Interviewer: This site on a YlxM family DNA-binding protein from Galactobacillus timonensis mixes arginines, an aspartate and tyrosine rings, so a binder must accommodate charge and hydrophobic surface side by side.

The target is: MMLDKITANALLDYYGNLLTERQRTLCRYYFEEDLSYQEIAENEGISRTAVYDTISVSRTQLENYESVLHLYGNAQRRNALYEALDNATTDPAVKNIVNQLRKIETEGE

The starting nanobody is: DVQLVESGGGLVQPGGSLRLSCAASESPLSGYDLAWYRQGPGEQRELVAVIDIFGNTDYADSVKGRFTISRDNAKNMVYLLMSNLRPEDTAVYYCNRGVNGPWGQGTQVTVSS

Folding the sequences together gives this model.
Amino acid sequence: MMLDKITANALLDYYGNLLTERQRTLCRYYFEEDLSYQEIAENEGISRTAVYDTISVSRTQLENYESVLHLYGNAQRRNALYEALDNATTDPAVKNIVNQLRKIETEGE
Amino acid sequence: DVQLVESGGGLVQPGGSLRLSCAASESPLSGYDLAWYRQGPGEQRELVAVIDIFGNTDYADSVKGRFTISRDNAKNMVYLLMSNLRPEDTAVYYCNRGVNGPWGQGTQVTVSS
């Protein structure tokens, strides 16, 4: 399955540390900074072909990690449930618990 | 999984045009970035053109303005229209789906007076 840039950035947040530093750097330039392959090649002192090939390999690795680990897909499912809970209750104590769960999803660990 | 077959190459005079085609089977091209590479005699393989899933394109400086990549997801095809061909465009041309997959056999383009 092909990754759009929004999904690719989300997968980088979950799995970027499983990539090499070079893979992460090139992917961030391409997916986050919206640099062209040529601009990245100039910044990094490597060929345009090497940039494209490295990003292509990295996409495949990110897709494979998600197909096995489902961190991104499961987070989306959990956030939908938090929204459903928040809408199903008026109890401030329950809403506070939902807010605590949401903080876990967005904090670094 | 995906099988890629390039065609449309041949012998052409400088200034001529060719349209390369790449047919995919076993798996769709829709949902993938698509690319054309070329490899000239004694040279490393070079990325020539890319078209992403949104239709945005990127070209090597050496071909910009002369080559056009396009895709037809319904026919499971990617194309490279080459115009104003030069002897330095002589190479075997390969298409690829932008992942570590098998390469096709390529199609030879020879530009010679």

With each chain numbered sequentially, how do they meet?

Designer: Every structure and outcome here is computed, not measured. The nanobody's Ala35, Tyr37, Leu47 and Val50 gather around target Tyr52. Its Asp33 and Asp58 form salt bridges with target Arg59 and Arg48, respectively. Each mutant is compared with the template, the best design so far.

Interviewer: What do Gly31Trp in CDR1 and Val99Asp in CDR3 do?

Designer: Predicted affinity falls. Gly31 only grazes target Met1 and Met2, as Val99 does target Ser56. The mutant has no reliable pose, and either added bulk or added charge could be responsible.

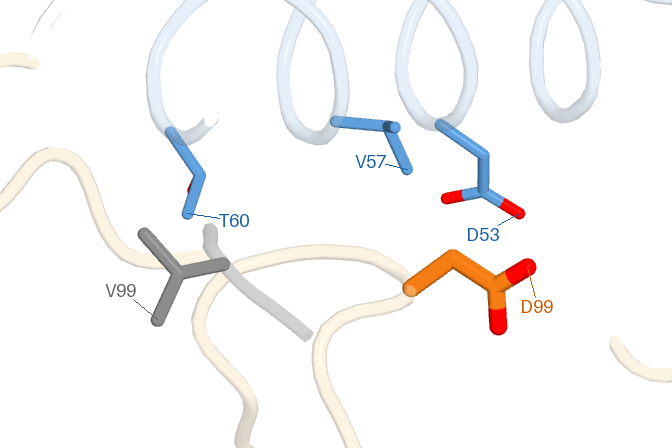
Val99Asp is overlaid on the template pose near target Asp53, Val57 and Thr60, with the old side chain gray, the new orange and the target blue. The close-ups each come from a single predicted structure, whose polar contacts are dashed; a bond that most other predictions lack is treated as absent in the text.

Interviewer: And Asp33Ile in CDR1?

Designer: Predicted binding is far weaker, with no dependable placement. Isoleucine cannot replace the salt bridge to target Arg59, which suggests this spot needs a polar partner.

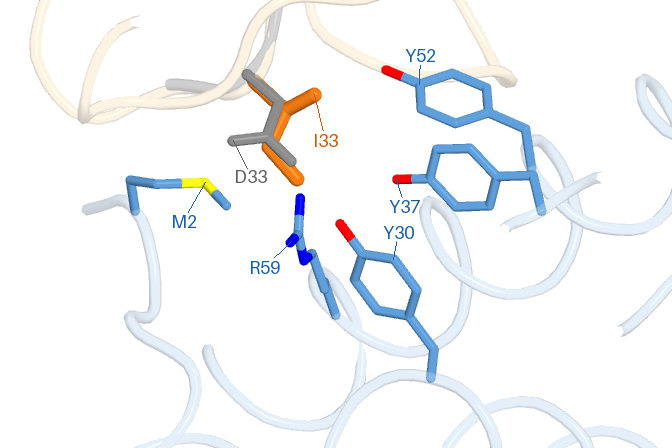
Asp33Ile is overlaid near target Tyr52 and Arg59.

Interviewer: What about Asp52Ala with Phe54Ala in CDR2?

Designer: Predicted affinity rises, and this becomes the template. Asp52 has no steady contact, Phe54 rests against target Asp4, and neither alanine engages the target. The ring appears dispensable, but the contacts don't explain the gain.

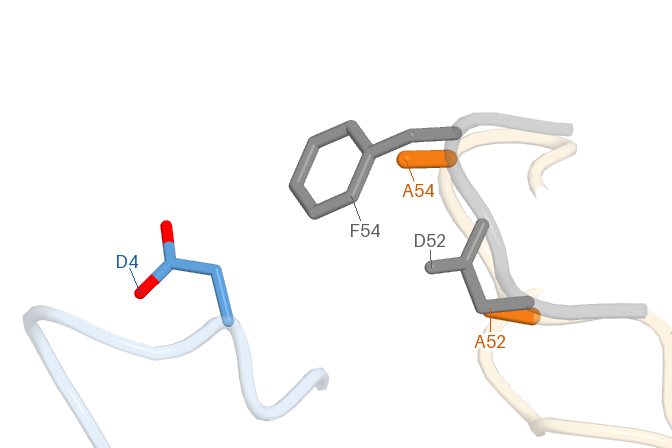
Phe54Ala and Asp52Ala are shown with target Asp4.

Interviewer: Ile53Gln, between those two?

Designer: Predicted binding is essentially unchanged, so the template stays. Glutamine gives up isoleucine's packing against target Met2, a contact that seems to contribute little.

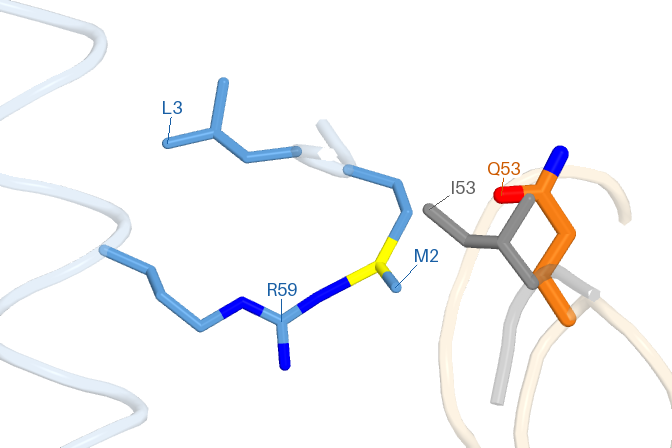
Ile53Gln appears with target Met2, Leu3 and Arg59.

Interviewer: How about Val50Pro in CDR2 with Asn100Pro in CDR3?

Designer: The predicted effect is positive, and both carry forward. Pro50 keeps valine's contact with target Tyr52 and adds target Tyr37, while binder Asp58 regains a backbone hydrogen bond to target Arg48. Asn100 skims target Val57 and Thr60, Pro100 only Val57. Proline rings suit aromatic faces and restrict the backbone, but either substitution could deserve the credit.

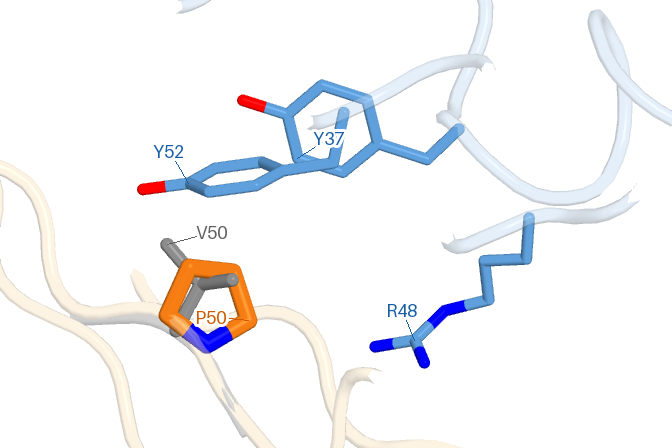
Val50Pro is shown with target Tyr37, Arg48 and Tyr52.

Interviewer: Asp58Tyr in CDR2 with Val99Ile?

Designer: Predicted binding is sharply reduced, and the pose becomes uncertain. In the template, Asp58 pairs with target Arg48 and lies against target Tyr37. Val99 now packs against target Asp53 and Val57, with backbone hydrogen bonds to Ser56 and Val57. Losing the charge is a plausible cause, though it isn't isolated.

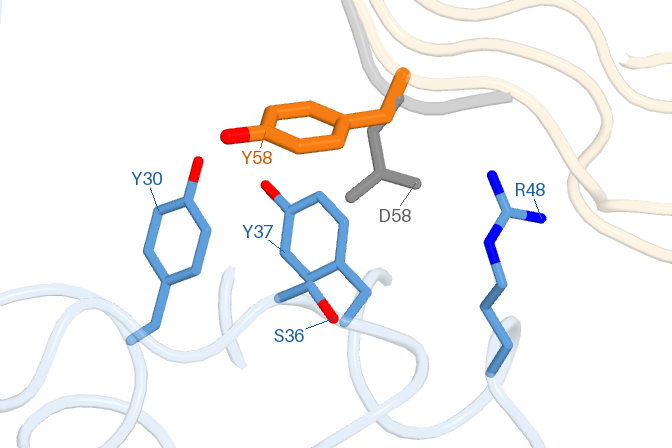
Asp58Tyr is overlaid near target Tyr37 and Arg48.

Interviewer: What of Leu34Ser in CDR1 with Asp58Gln?

Designer: The pair is predicted to be very damaging, leaving no convincing pose. Leu34 hardly reaches target Tyr52 and probably supports the nanobody's core, which serine would fill poorly. Glutamine can hydrogen bond but cannot form the salt bridge to target Arg48.

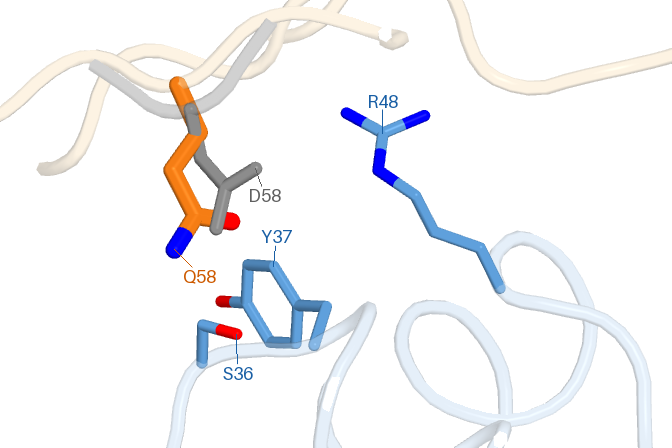
Asp58Gln is overlaid near target Ser36, Tyr37 and Arg48.

Interviewer: And Asp58Gln with Val99Ala?

Designer: Predicted affinity falls steeply, and no trustworthy pose emerges. The charge facing target Arg48 is gone, and alanine offers target Asp53 and Val57 less surface than valine does.

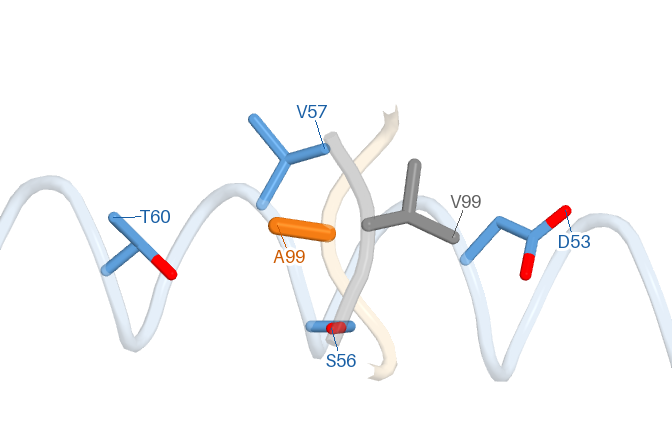
Val99Ala is overlaid near target Asp53, Ser56 and Val57.

Interviewer: What does Pro50Ser do?

Designer: Predicted binding is weaker. Serine still meets target Tyr52 but loses target Tyr37, and binder Asp58 loses its backbone hydrogen bond to target Arg48. Proline may both span the rings and shape the nearby backbone.

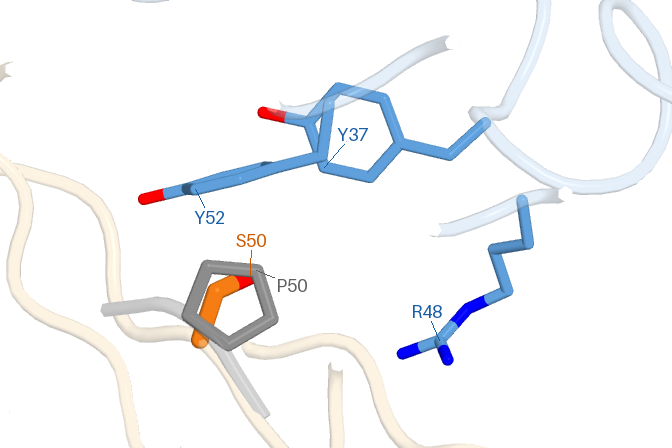
Pro50Ser appears with target Tyr37, Arg48 and Tyr52.

Interviewer: Gly31Phe together with Asp58Gln?

Designer: The predicted effect is strongly negative, with no settled placement. Phenylalanine adds bulk where glycine brushes target Met1 and Met2, but the missing charge opposite target Arg48 is common to all three Asp58Gln mutants.

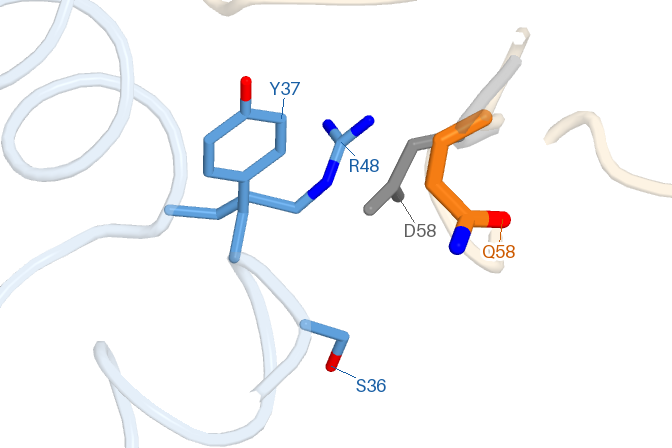
Asp58Gln is superimposed beside target Tyr37 and Arg48.

Interviewer: How does Asp58Glu with Val99Pro fare?

Designer: It is predicted to be tolerated, without displacing the template. Glutamate keeps the salt bridge to target Arg48 and hydrogen bonds to the backbone of target Tyr37 and Gln38, suggesting that charge matters more than length. Pro99 retains valine's packing but loses the backbone bond to target Val57. Elsewhere, binder Arg97 and Pro100 gain contacts with target Ser56 and Thr60, while binder Tyr37 leaves target Thr49.

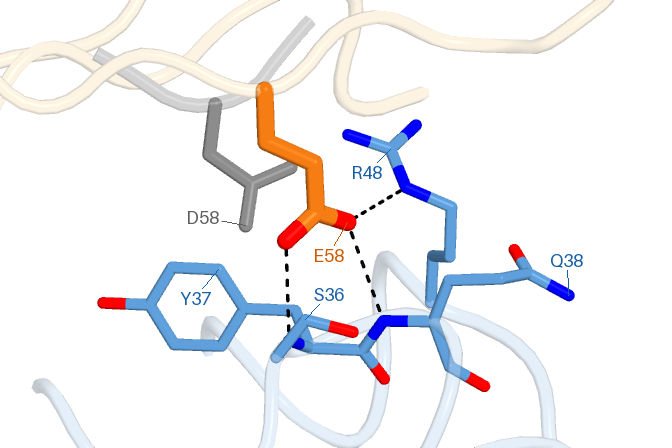
Asp58Glu is shown with target Tyr37, Gln38 and Arg48.

Interviewer: And Leu34Ile?

Designer: Predicted binding is about the same, so leucine stays. Only a glancing contact with target Tyr52 disappears, and the side chain remains hydrophobic.

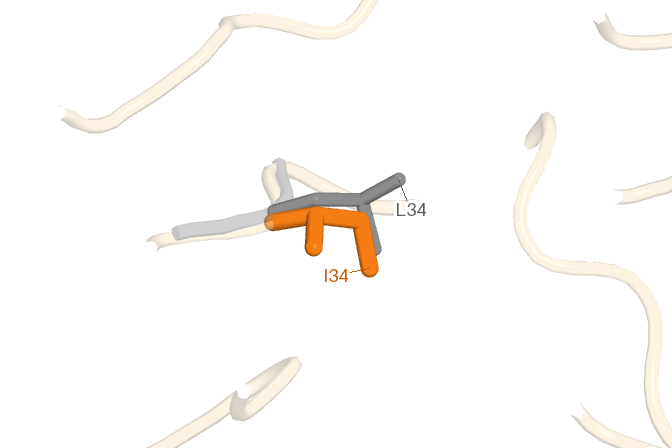
Leu34Ile is shown with no target residue close enough to draw.

Interviewer: Pro50Val with Gly98Leu in CDR3?

Designer: Predicted binding is much weaker, and the pose is unresolved. Reverting to valine may cost the contact with target Tyr37, yet the starting design docks with valine. That casts suspicion on leucine, which may not fit where glycine grazes target Ser56.

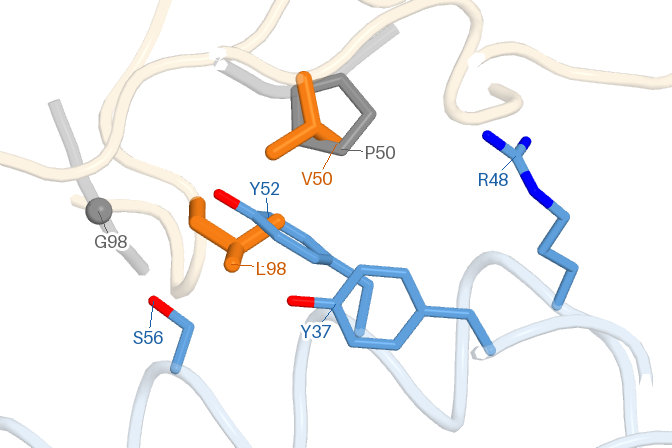
Pro50Val and Gly98Leu are overlaid near target Tyr37, Tyr52 and Ser56.

Interviewer: What about Asp58Ser alone?

Designer: Predicted affinity falls drastically, with no reliable pose. Short, neutral serine cannot form a salt bridge with target Arg48, and this single substitution gives the clearest evidence that the acid matters.

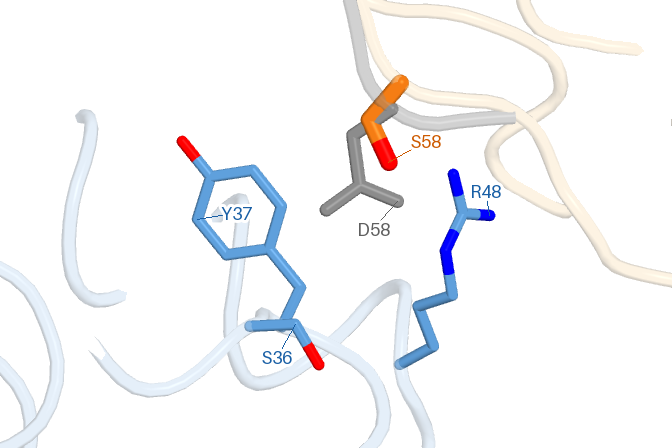
Asp58Ser is overlaid near target Tyr37 and Arg48.

Interviewer: And Val99Leu alone?

Designer: It is predicted to be advantageous and joins the template. Leucine keeps the contact with target Asp53, shifts packing from Val57 to Ser56, and makes backbone hydrogen bonds to Ser56 and Thr60. Binder Pro100 settles against target Thr60, though binder Tyr37 leaves target Thr49. The longer side chain may seat CDR3 better along the helix.

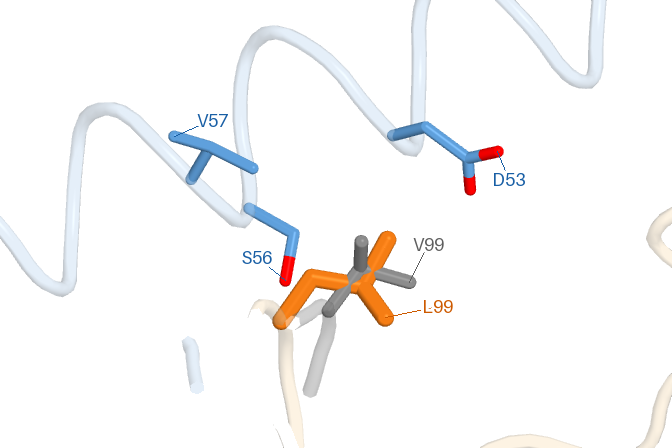
Val99Leu appears with target Asp53, Ser56 and Val57.

Interviewer: Ala35Leu in CDR1 with Asp58Glu?

Designer: Predicted binding is greatly reduced, without a credible pose. Glutamate can preserve the bridge to target Arg48, as it does alongside Val99Pro. The likelier cause is therefore leucine crowding target Tyr52, against which the small alanine fits.

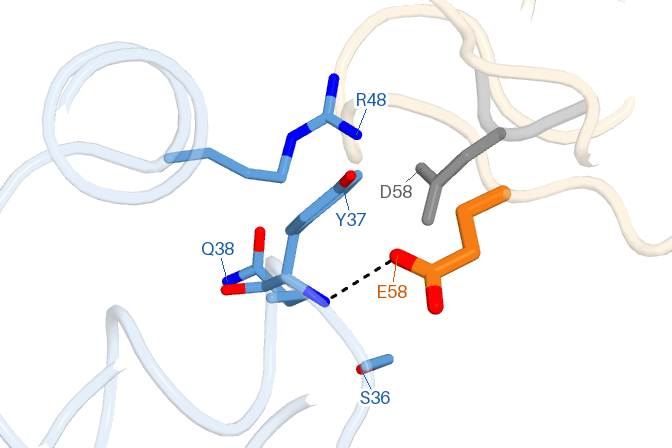
Asp58Glu appears with target Tyr37, Gln38 and Arg48.

Interviewer: What happens with Tyr32Val in CDR1 and Leu99Phe?

Designer: The predicted effect is negative. Valine loses tyrosine's packing against target Met1. Phenylalanine keeps target Asp53 but loses Ser56 and Thr60, and binder Pro100 also leaves Thr60, although binder Tyr37 regains target Thr49. Either substitution could account for the decline.

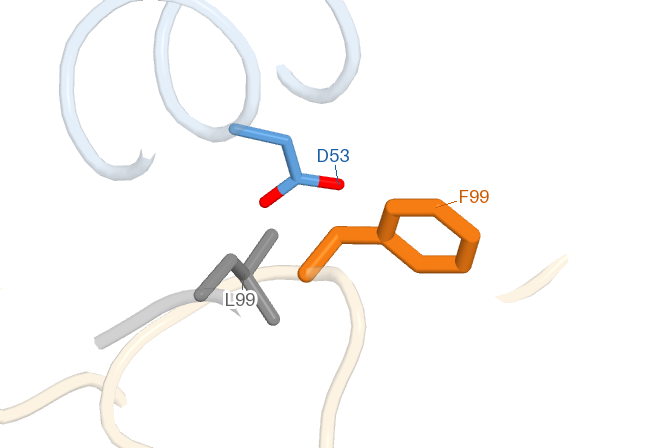
Leu99Phe is shown near target Asp53, with the template overlaid on the mutant pose.

Interviewer: And Asp33Asn?

Designer: Predicted binding is roughly unchanged, and aspartate stays. The salt bridge gives way to faint contacts with target Tyr52 and Arg59. Given the isoleucine result, polarity or shape seems more important here than charge.

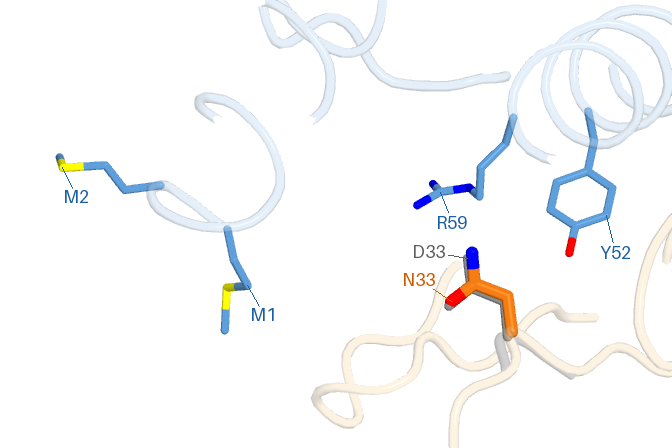
Asp33Asn is shown with target Tyr52 and Arg59.

Interviewer: Which design comes out best?

Designer: The one carrying Val50Pro, Asp52Ala, Phe54Ala, Val99Leu and Asn100Pro. Its predicted binding is far stronger than the starting nanobody's, with moderate confidence in the modelled interface.

Its sequence is: DVQLVESGGGLVQPGGSLRLSCAASESPLSGYDLAWYRQGPGEQRELVAPIAIAGNTDYADSVKGRFTISRDNAKNMVYLLMSNLRPEDTAVYYCNRGLPGPWGQGTQVTVSS

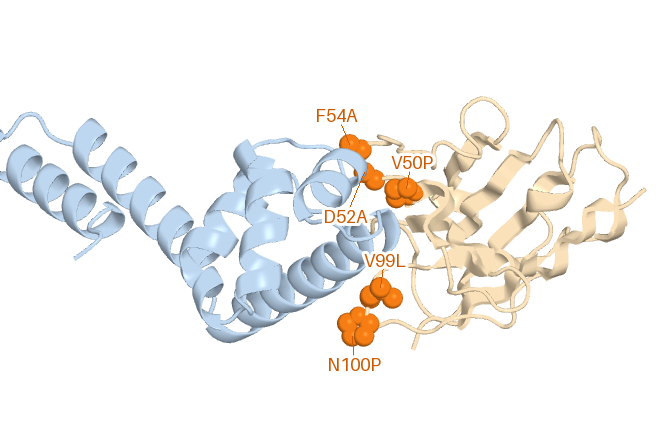
The final complex shows the target in pale blue and the binder in pale orange, with substituted side chains as orange spheres.

Interviewer: So what does this target want from a binder?

Designer: The predictions favor an acid at binder position 58, facing target Arg48, and a small polar residue at 33, facing target Arg59. Around target Tyr52 they favor a compact Ala35, the retained framework residues Tyr37 and Leu47, and Pro50, which also reaches target Tyr37. In CDR3 they favor Leu99, accompanied by Pro100, along target Asp53, Ser56 and Thr60. They argue against neutral residues at binder position 58, isoleucine at 33 and serine at 50. Extra bulk at 31, 35 or 98 and an aromatic ring at 99 also look unfavorable, though that evidence comes only from paired substitutions.